# Shaping a minibinder for a Swi5-domain protein

The target is a Swi5-domain-containing protein from Penicillium, possibly a single domain of it. The site is largely helical, mixing hydrophobic side chains with charged ones.

Target sequence: MDSSEEPKSYKDQQRIAALRASIASLEAKHVQVEKDLASMNAKLIGNPDDTCKRYTQLLHEYNDIKDVGQGLMGLLAEARGVRQVEVEKEFGVSEED

The starting binder has 90 residues and meets the target with two helices.

Starting sequence: SDDDDDEEKKIIKLEKVTIIVLIAGLERLIEMIKIEIRNAKILSKIYKGDPEMRKIYKDMEKNLKKQLKKLERKKKKLEKLEEEAEEKEQ

Computed backbone of the complex, before any changes:
């Protein structure tokens, strides 16, 4: 039994109703925030915790292709009778990086 | 001489293959960087209530966009060279 002092006071009933409305509003906002978060997470491609791993793998793949390209540029430089650095300059692949 | 023509054709073909390989590598890197830019944008919105995390992903997006522009310029130069090499074969 609750000792709900009955709301002999109309103001106590109003305060309880206001608190219940505030709780319902916060619960609705929480549900909406959870929906928004789920929607944004579903748009991610890949696990965000793995971003550094994907970037490292990407650099390895690029370097492998670059190594093949540099071998081909070396053959091209030999065939043209020039230094490899001149072919790399022509192709814009000497780095900077 | 006919021998010189054959050797020059081999050199032009080697030039084209070299350019195509380099373009393929850039296209792969560009594609993956675009994915990471998209993810950084989404993560900065997820963390808009956390200014430090939001700044991390905003900075990541900015740096990746800078790298993307550099790679796209390199790819454009190679595409022009590929076009010129195709004309040499004609």
């Amino acid at each position: 039994m609750d000792s709900s002092e009955e709301p002999k006071s109309y103001k106590d009933q109003q305060r309880i109703a206001a608190l219940r409305a505030s709780i319902a509003s916060l619960e609705a906002k929480h549900v909406q925030v959870e929906k928004d978060l789920a929607s944004m997470n579903a748009k991610l491609i890949g696990n965000p915790d793995d971003t550094c791993k994907r970037y490292t793998q990407l650099l390895h793949e690029y370097n492998d292709i670059k190594d093949v390209g540099q071998g081909l540029m070396g053959l091209l430089a030999e065939a043209r009778g020039v230094r490899q650095v001149e072919v790399e300059k022509e192709f814009g692949v000497s780095e900077e990086d | 001489s006919d021998d010189d023509d054959d050797e020059e054709k081999k050199i032009i073909k080697l030039e084209k293959v070299t350019i195509i390989v380099l373009i393929a590598g850039l296209e792969r890197l560009i594609e993956m960087i675009k994915i990471e830019i998209r993810n950084a944008k989404i993560l900065s919105k997820i963390y808009k209530g956390d200014p430090e995390m939001r700044k991390i992903y905003k900075d990541m997006e900015k740096n990746l966009k800078k790298q993307l522009k550099k790679l796209e310029r390199k790819k454009k130069k190679l595409e022009k060279l590929e076009e010129e090499a195709e004309e040499k074969e004609q």

All structures here, and all verdicts on whether binding rises, falls or holds, come from computation rather than measurement. Each replacement is made in the binder and compared with the working design, the best so far.

## Contacts along both binder helices

What does I12→K + I46→Q do? I12 has no steady partner, while I46 rests against target L37 and M40.

Result: The pair is predicted to weaken binding and is dropped. No reliable pose emerges, so a cost from making position 46 polar is only a guess.

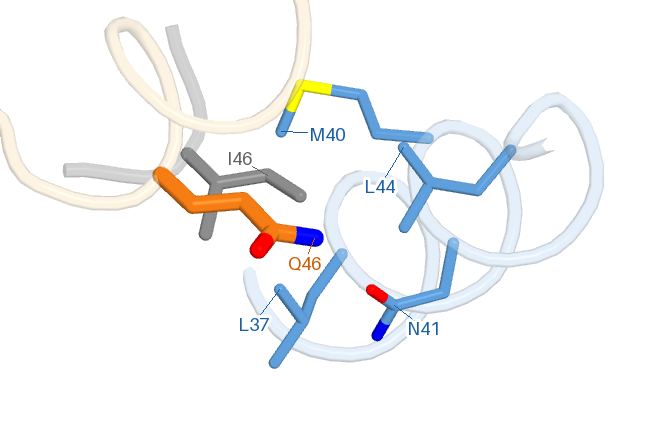
I46→Q overlaid on the earlier pose near target L37, M40, N41 and L44, with the old side chain gray, the new orange and the target's residues blue. Only one of the repeated predictions is pictured each time, with dashes for its possible hydrogen bonds; the discussion ignores those that don't recur across predictions.

How about K70→N, which removes a salt bridge to target E96?

Result: Predicted binding is essentially unchanged, and K70 stays. The asparagine only grazes target D97, suggesting that the bridge contributes little.

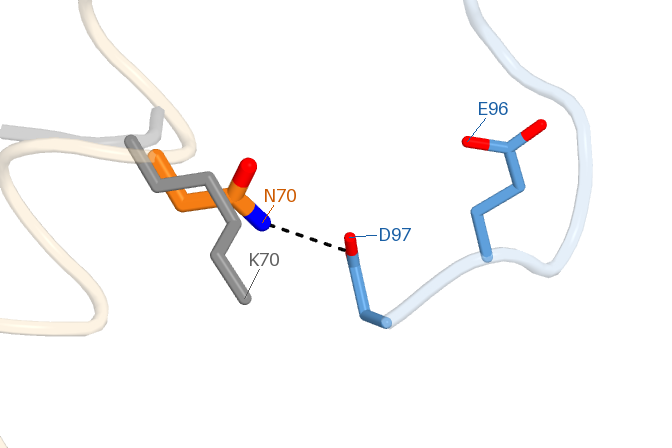
K70→N beside target E96 and D97.

What follows from R28→P + L81→M? R28 forms a salt bridge with target E61, and L81 lies against target F91.

Result: Predicted binding is greatly improved, and this becomes the working design. M81 reaches target E90 as well as F91. P28 hardly meets target L58, but binder L29 gains target Y55 and L59. Proline usually disturbs a helix and may reseat this one, while flexible methionine may fit better; the credit cannot be divided.

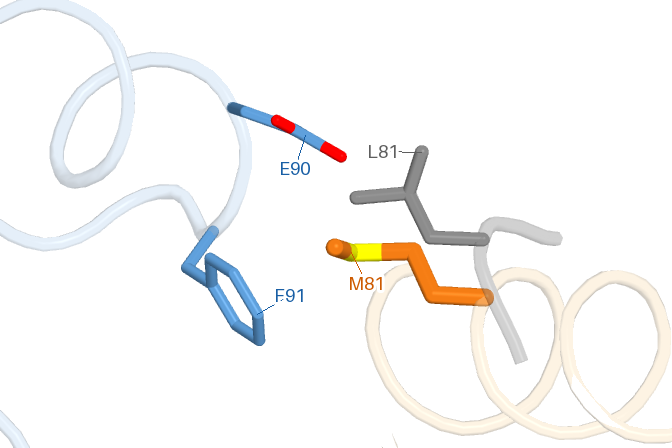
L81→M beside target E90 and F91.

Where does R38→H + L64→S lead? R38 hydrogen-bonds to the backbone of target K43 and touches target I45; L64 contacts target Y55.

Result: The combination is predicted to be neutral and is not kept. Histidine preserves both interactions, while serine has no steady partner. The contact at 64 appears dispensable.

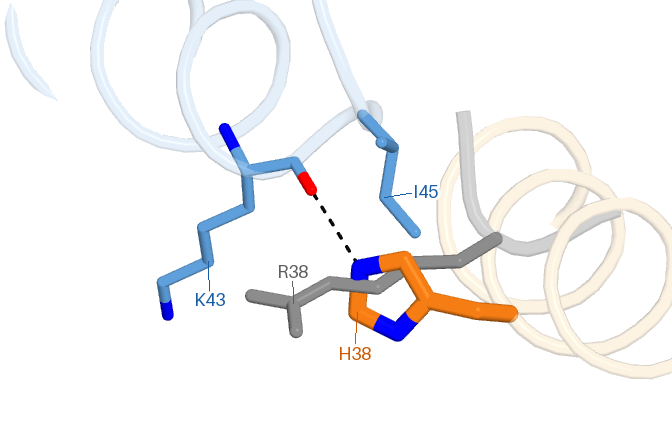
R38→H beside target K43 and I45.

## Around target L76 and F91

L14 nestles against target L75 and L76. What happens with L14→F?

Result: The replacement is expected to hurt, so L14 remains. The ring keeps both partners and adds target L72, but may fit among these leucines less comfortably.

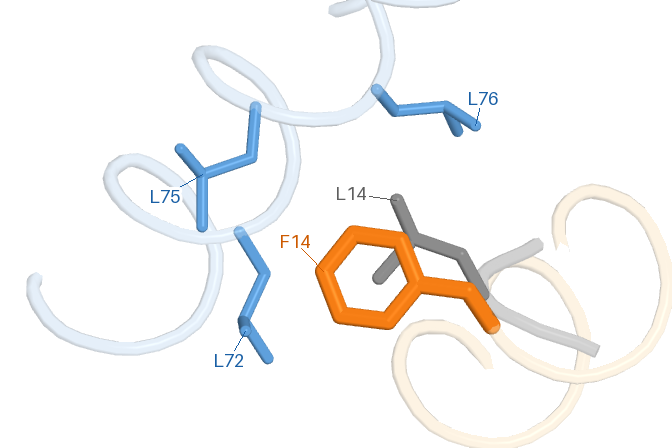
L14→F with target L72, L75 and L76.

And M81→F, where methionine touches target E90 and F91?

Result: This is predicted to be strongly deleterious, and M81 is retained. Phenylalanine has the same partners, so shape probably matters: a rigid ring cannot adjust as methionine can.

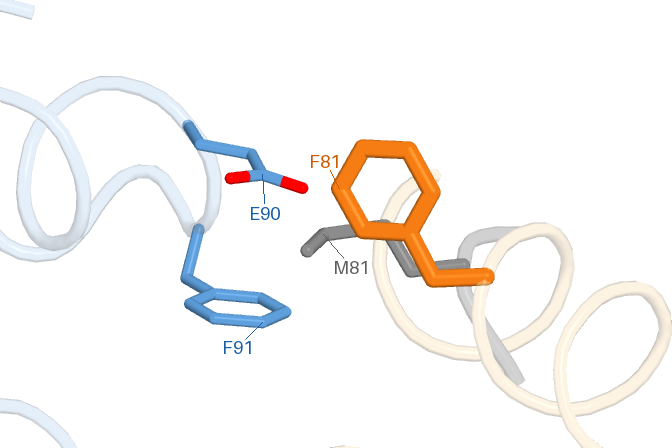
M81→F with target E90 and F91.

What comes of T18→I + I42→D? T18 sits among target L72, M73 and F91, and I42 meets target M40, K43 and L44.

Result: Predicted binding is reduced, and neither is adopted. I18 adds target L76, but D42 keeps only target L44, and nearby contacts disappear. A charge on a greasy patch is a plausible cause, though crowding at 18 is also possible.

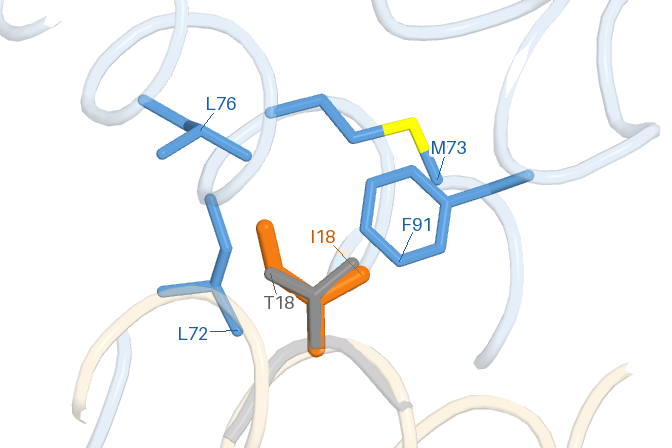
T18→I, with the old binder overlaid on the new pose, near target L72, M73, L76 and F91.

How does I11→S + E15→K fare? I11 touches target A79. E15 lies on target L76 and pairs with target R80, close to the like charge of target E90.

Result: The pair is predicted to weaken binding sharply and is discarded. K15 bridges to target E90 but now faces positive R80, while S11 merely brushes target L76 and R80. Repulsion, lost hydrophobic contact or both could be responsible.

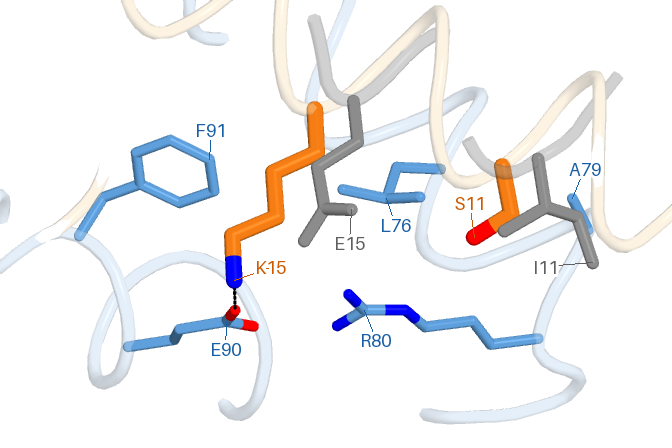
I11→S + E15→K near target L76, A79, R80, E90 and F91.

## The middle and far end of the first helix

What about I35→V + I46→S? I35 contacts target I45, and I46 contacts target L37 and M40.

Result: These are expected to hurt and are set aside. V35 keeps its partner, but S46 loses target L37. Both polar replacements at 46 accompany a predicted decline, hinting at a hydrophobic preference, although neither is tested alone.

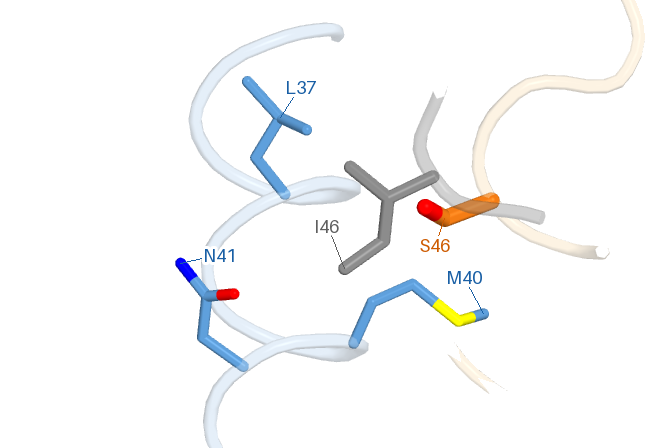
I46→S near target L37, M40 and N41.

What is the effect of K41→M + I56→E, at two positions with no steady target contact?

Result: The pair is predicted to be beneficial, and both enter the working design. Neither new residue engages the target, so contacts do not explain the gain. An effect on the binder's own fold or charge is possible.

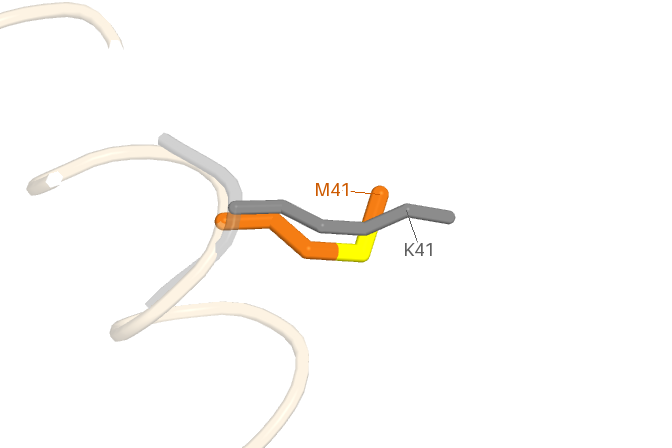
K41→M, with no target residue near enough to draw.

M32 lies against target T51, R54, Y55 and L58, and I33 against target Y55. What does M32→F + I33→M bring?

Result: Predicted binding stays about level, so the working design stands. Both keep their partners, suggesting that this surface accepts several hydrophobic shapes.

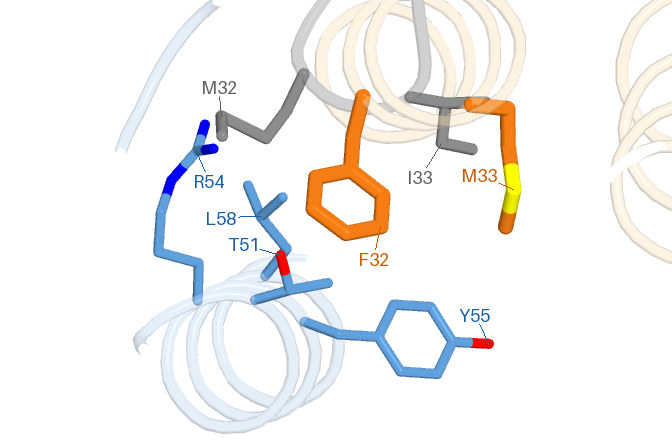
M32→F + I33→M with target T51, R54, Y55 and L58.

How does the complex respond to N39→D + E56→V? N39 touches target L44 and hydrogen-bonds to the backbone of target I45; E56 has no steady partner.

Result: Predicted binding is greatly reduced, and both are rejected. D39 keeps those contacts and adds a backbone hydrogen bond to target G46, while binder E36 loses its bond to target T51. V56 stays out of contact. Burying a charge at 39 may be costly, or glutamate at 56 may matter indirectly.

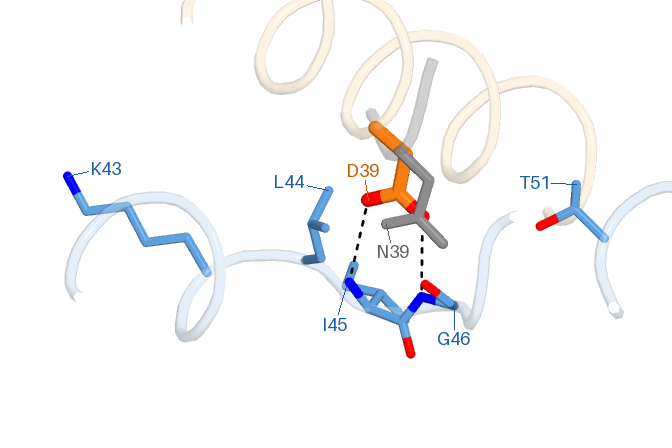
N39→D near target K43, L44, I45, G46 and T51.

What of N39→V + K74→M? N39 has the contacts just described, and K74 forms a salt bridge with target D97.

Result: Together they are predicted to be neutral and are not carried forward. V39 only skims target I45, and M74 settles against target V93. Neither polar interaction seems essential, though the new packing could offset a loss.

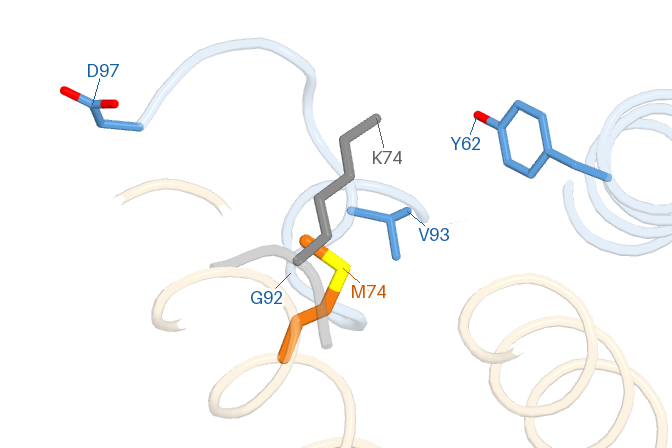
K74→M near target Y62, G92, V93 and D97.

L26 leans on target Y62. What happens with L26→K?

Result: This is predicted to strengthen binding, and K26 joins the working design. Lysine has no steady partner, but binder P28 gains target L58 and Y62, and binder V21 gains target V68. Binder L29 gives up target Y55, L58 and L59. The helix may be settling differently, though partly similar shifts occur in neutral designs.

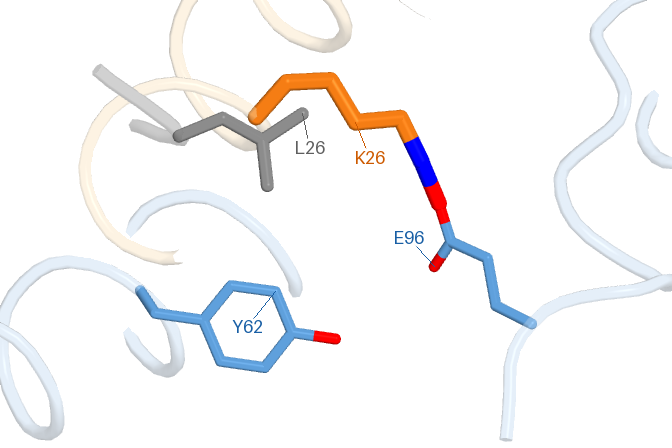
L26→K near target Y62 and E96.

## The patch at target M73 and F91

L22 sits against target M73, F91 and V93. How does L22→F turn out?

Result: It is predicted to be deleterious, so L22 stays. The ring adds target G69, but binder T18 loses target M73, as though the extra bulk displaces a neighbor.

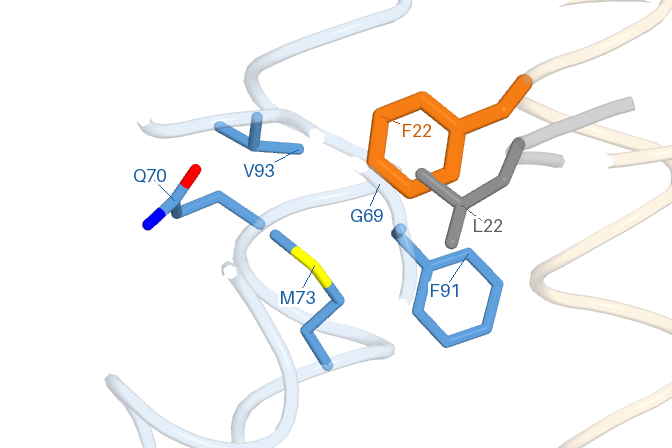
L22→F with target G69, Q70, M73, F91 and V93.

And L78→M, where leucine touches target F91?

Result: The replacement is expected to hurt badly, and L78 remains. Methionine still meets target F91, but binder T18 and L22 lose target M73, and binder V21 loses target V68. Branched leucine may help hold the first helix in place.

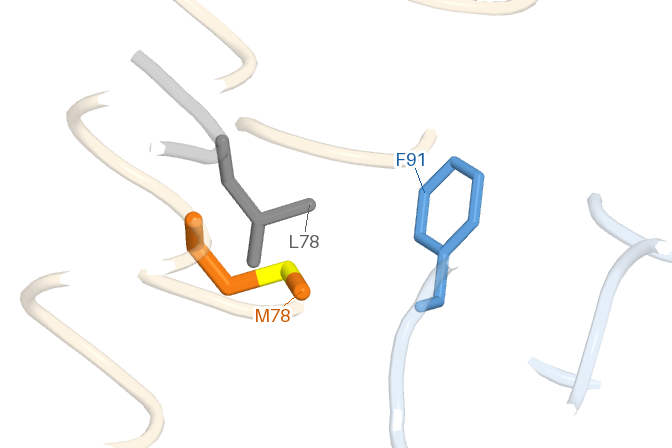
L78→M beside target F91.

## The interface as a whole

The best design carries L26→K + R28→P + K41→M + I56→E + L81→M. Its modelled interface is confident, and its predicted binding is far better than that of the starting binder.

Final sequence: SDDDDDEEKKIIKLEKVTIIVLIAGKEPLIEMIKIEIRNAMILSKIYKGDPEMRKEYKDMEKNLKKQLKKLERKKKKLEKMEEEAEEKEQ

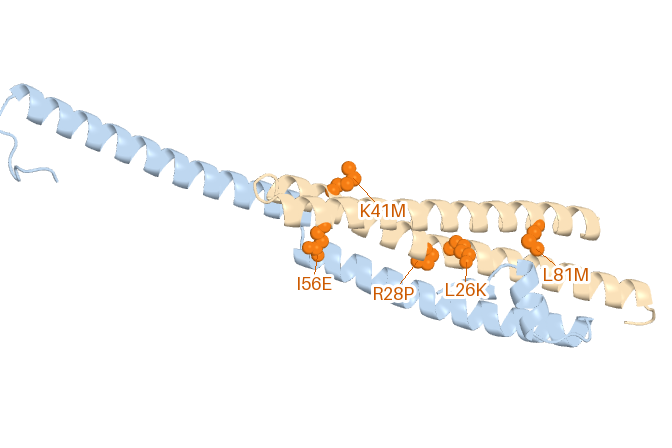
The final complex, with the target pale blue, the binder pale orange and the changed side chains as orange spheres.

The predictions favor close hydrophobic packing on target L72, M73, L75, L76 and F91, supplied by binder L14, T18, I19, V21, L22, L78 and M81. Shape appears decisive here: leucine is preferred at 14, 22 and 78, and methionine at 81. At the edge, they support keeping binder I11 against target A79 and an acid at 15 opposite target R80.

A second patch, target Y55, L58, L59 and Y62, is covered by binder P28, L29, M32 and I35. Binder E31 pairs with target R54, and binder E36 hydrogen-bonds to target Y55. The predictions allow some hydrophobic variety at 32 and favor lysine over leucine at 26. They also favor keeping P28, M41 and E56, though each arrives as half of a pair.

They argue against phenylalanine at 14, 22 or 81 and methionine at 78. More tentatively, since the evidence comes from paired replacements, they disfavor lysine at 15, aspartate at 39 or 42, and polar side chains at 11 or 46.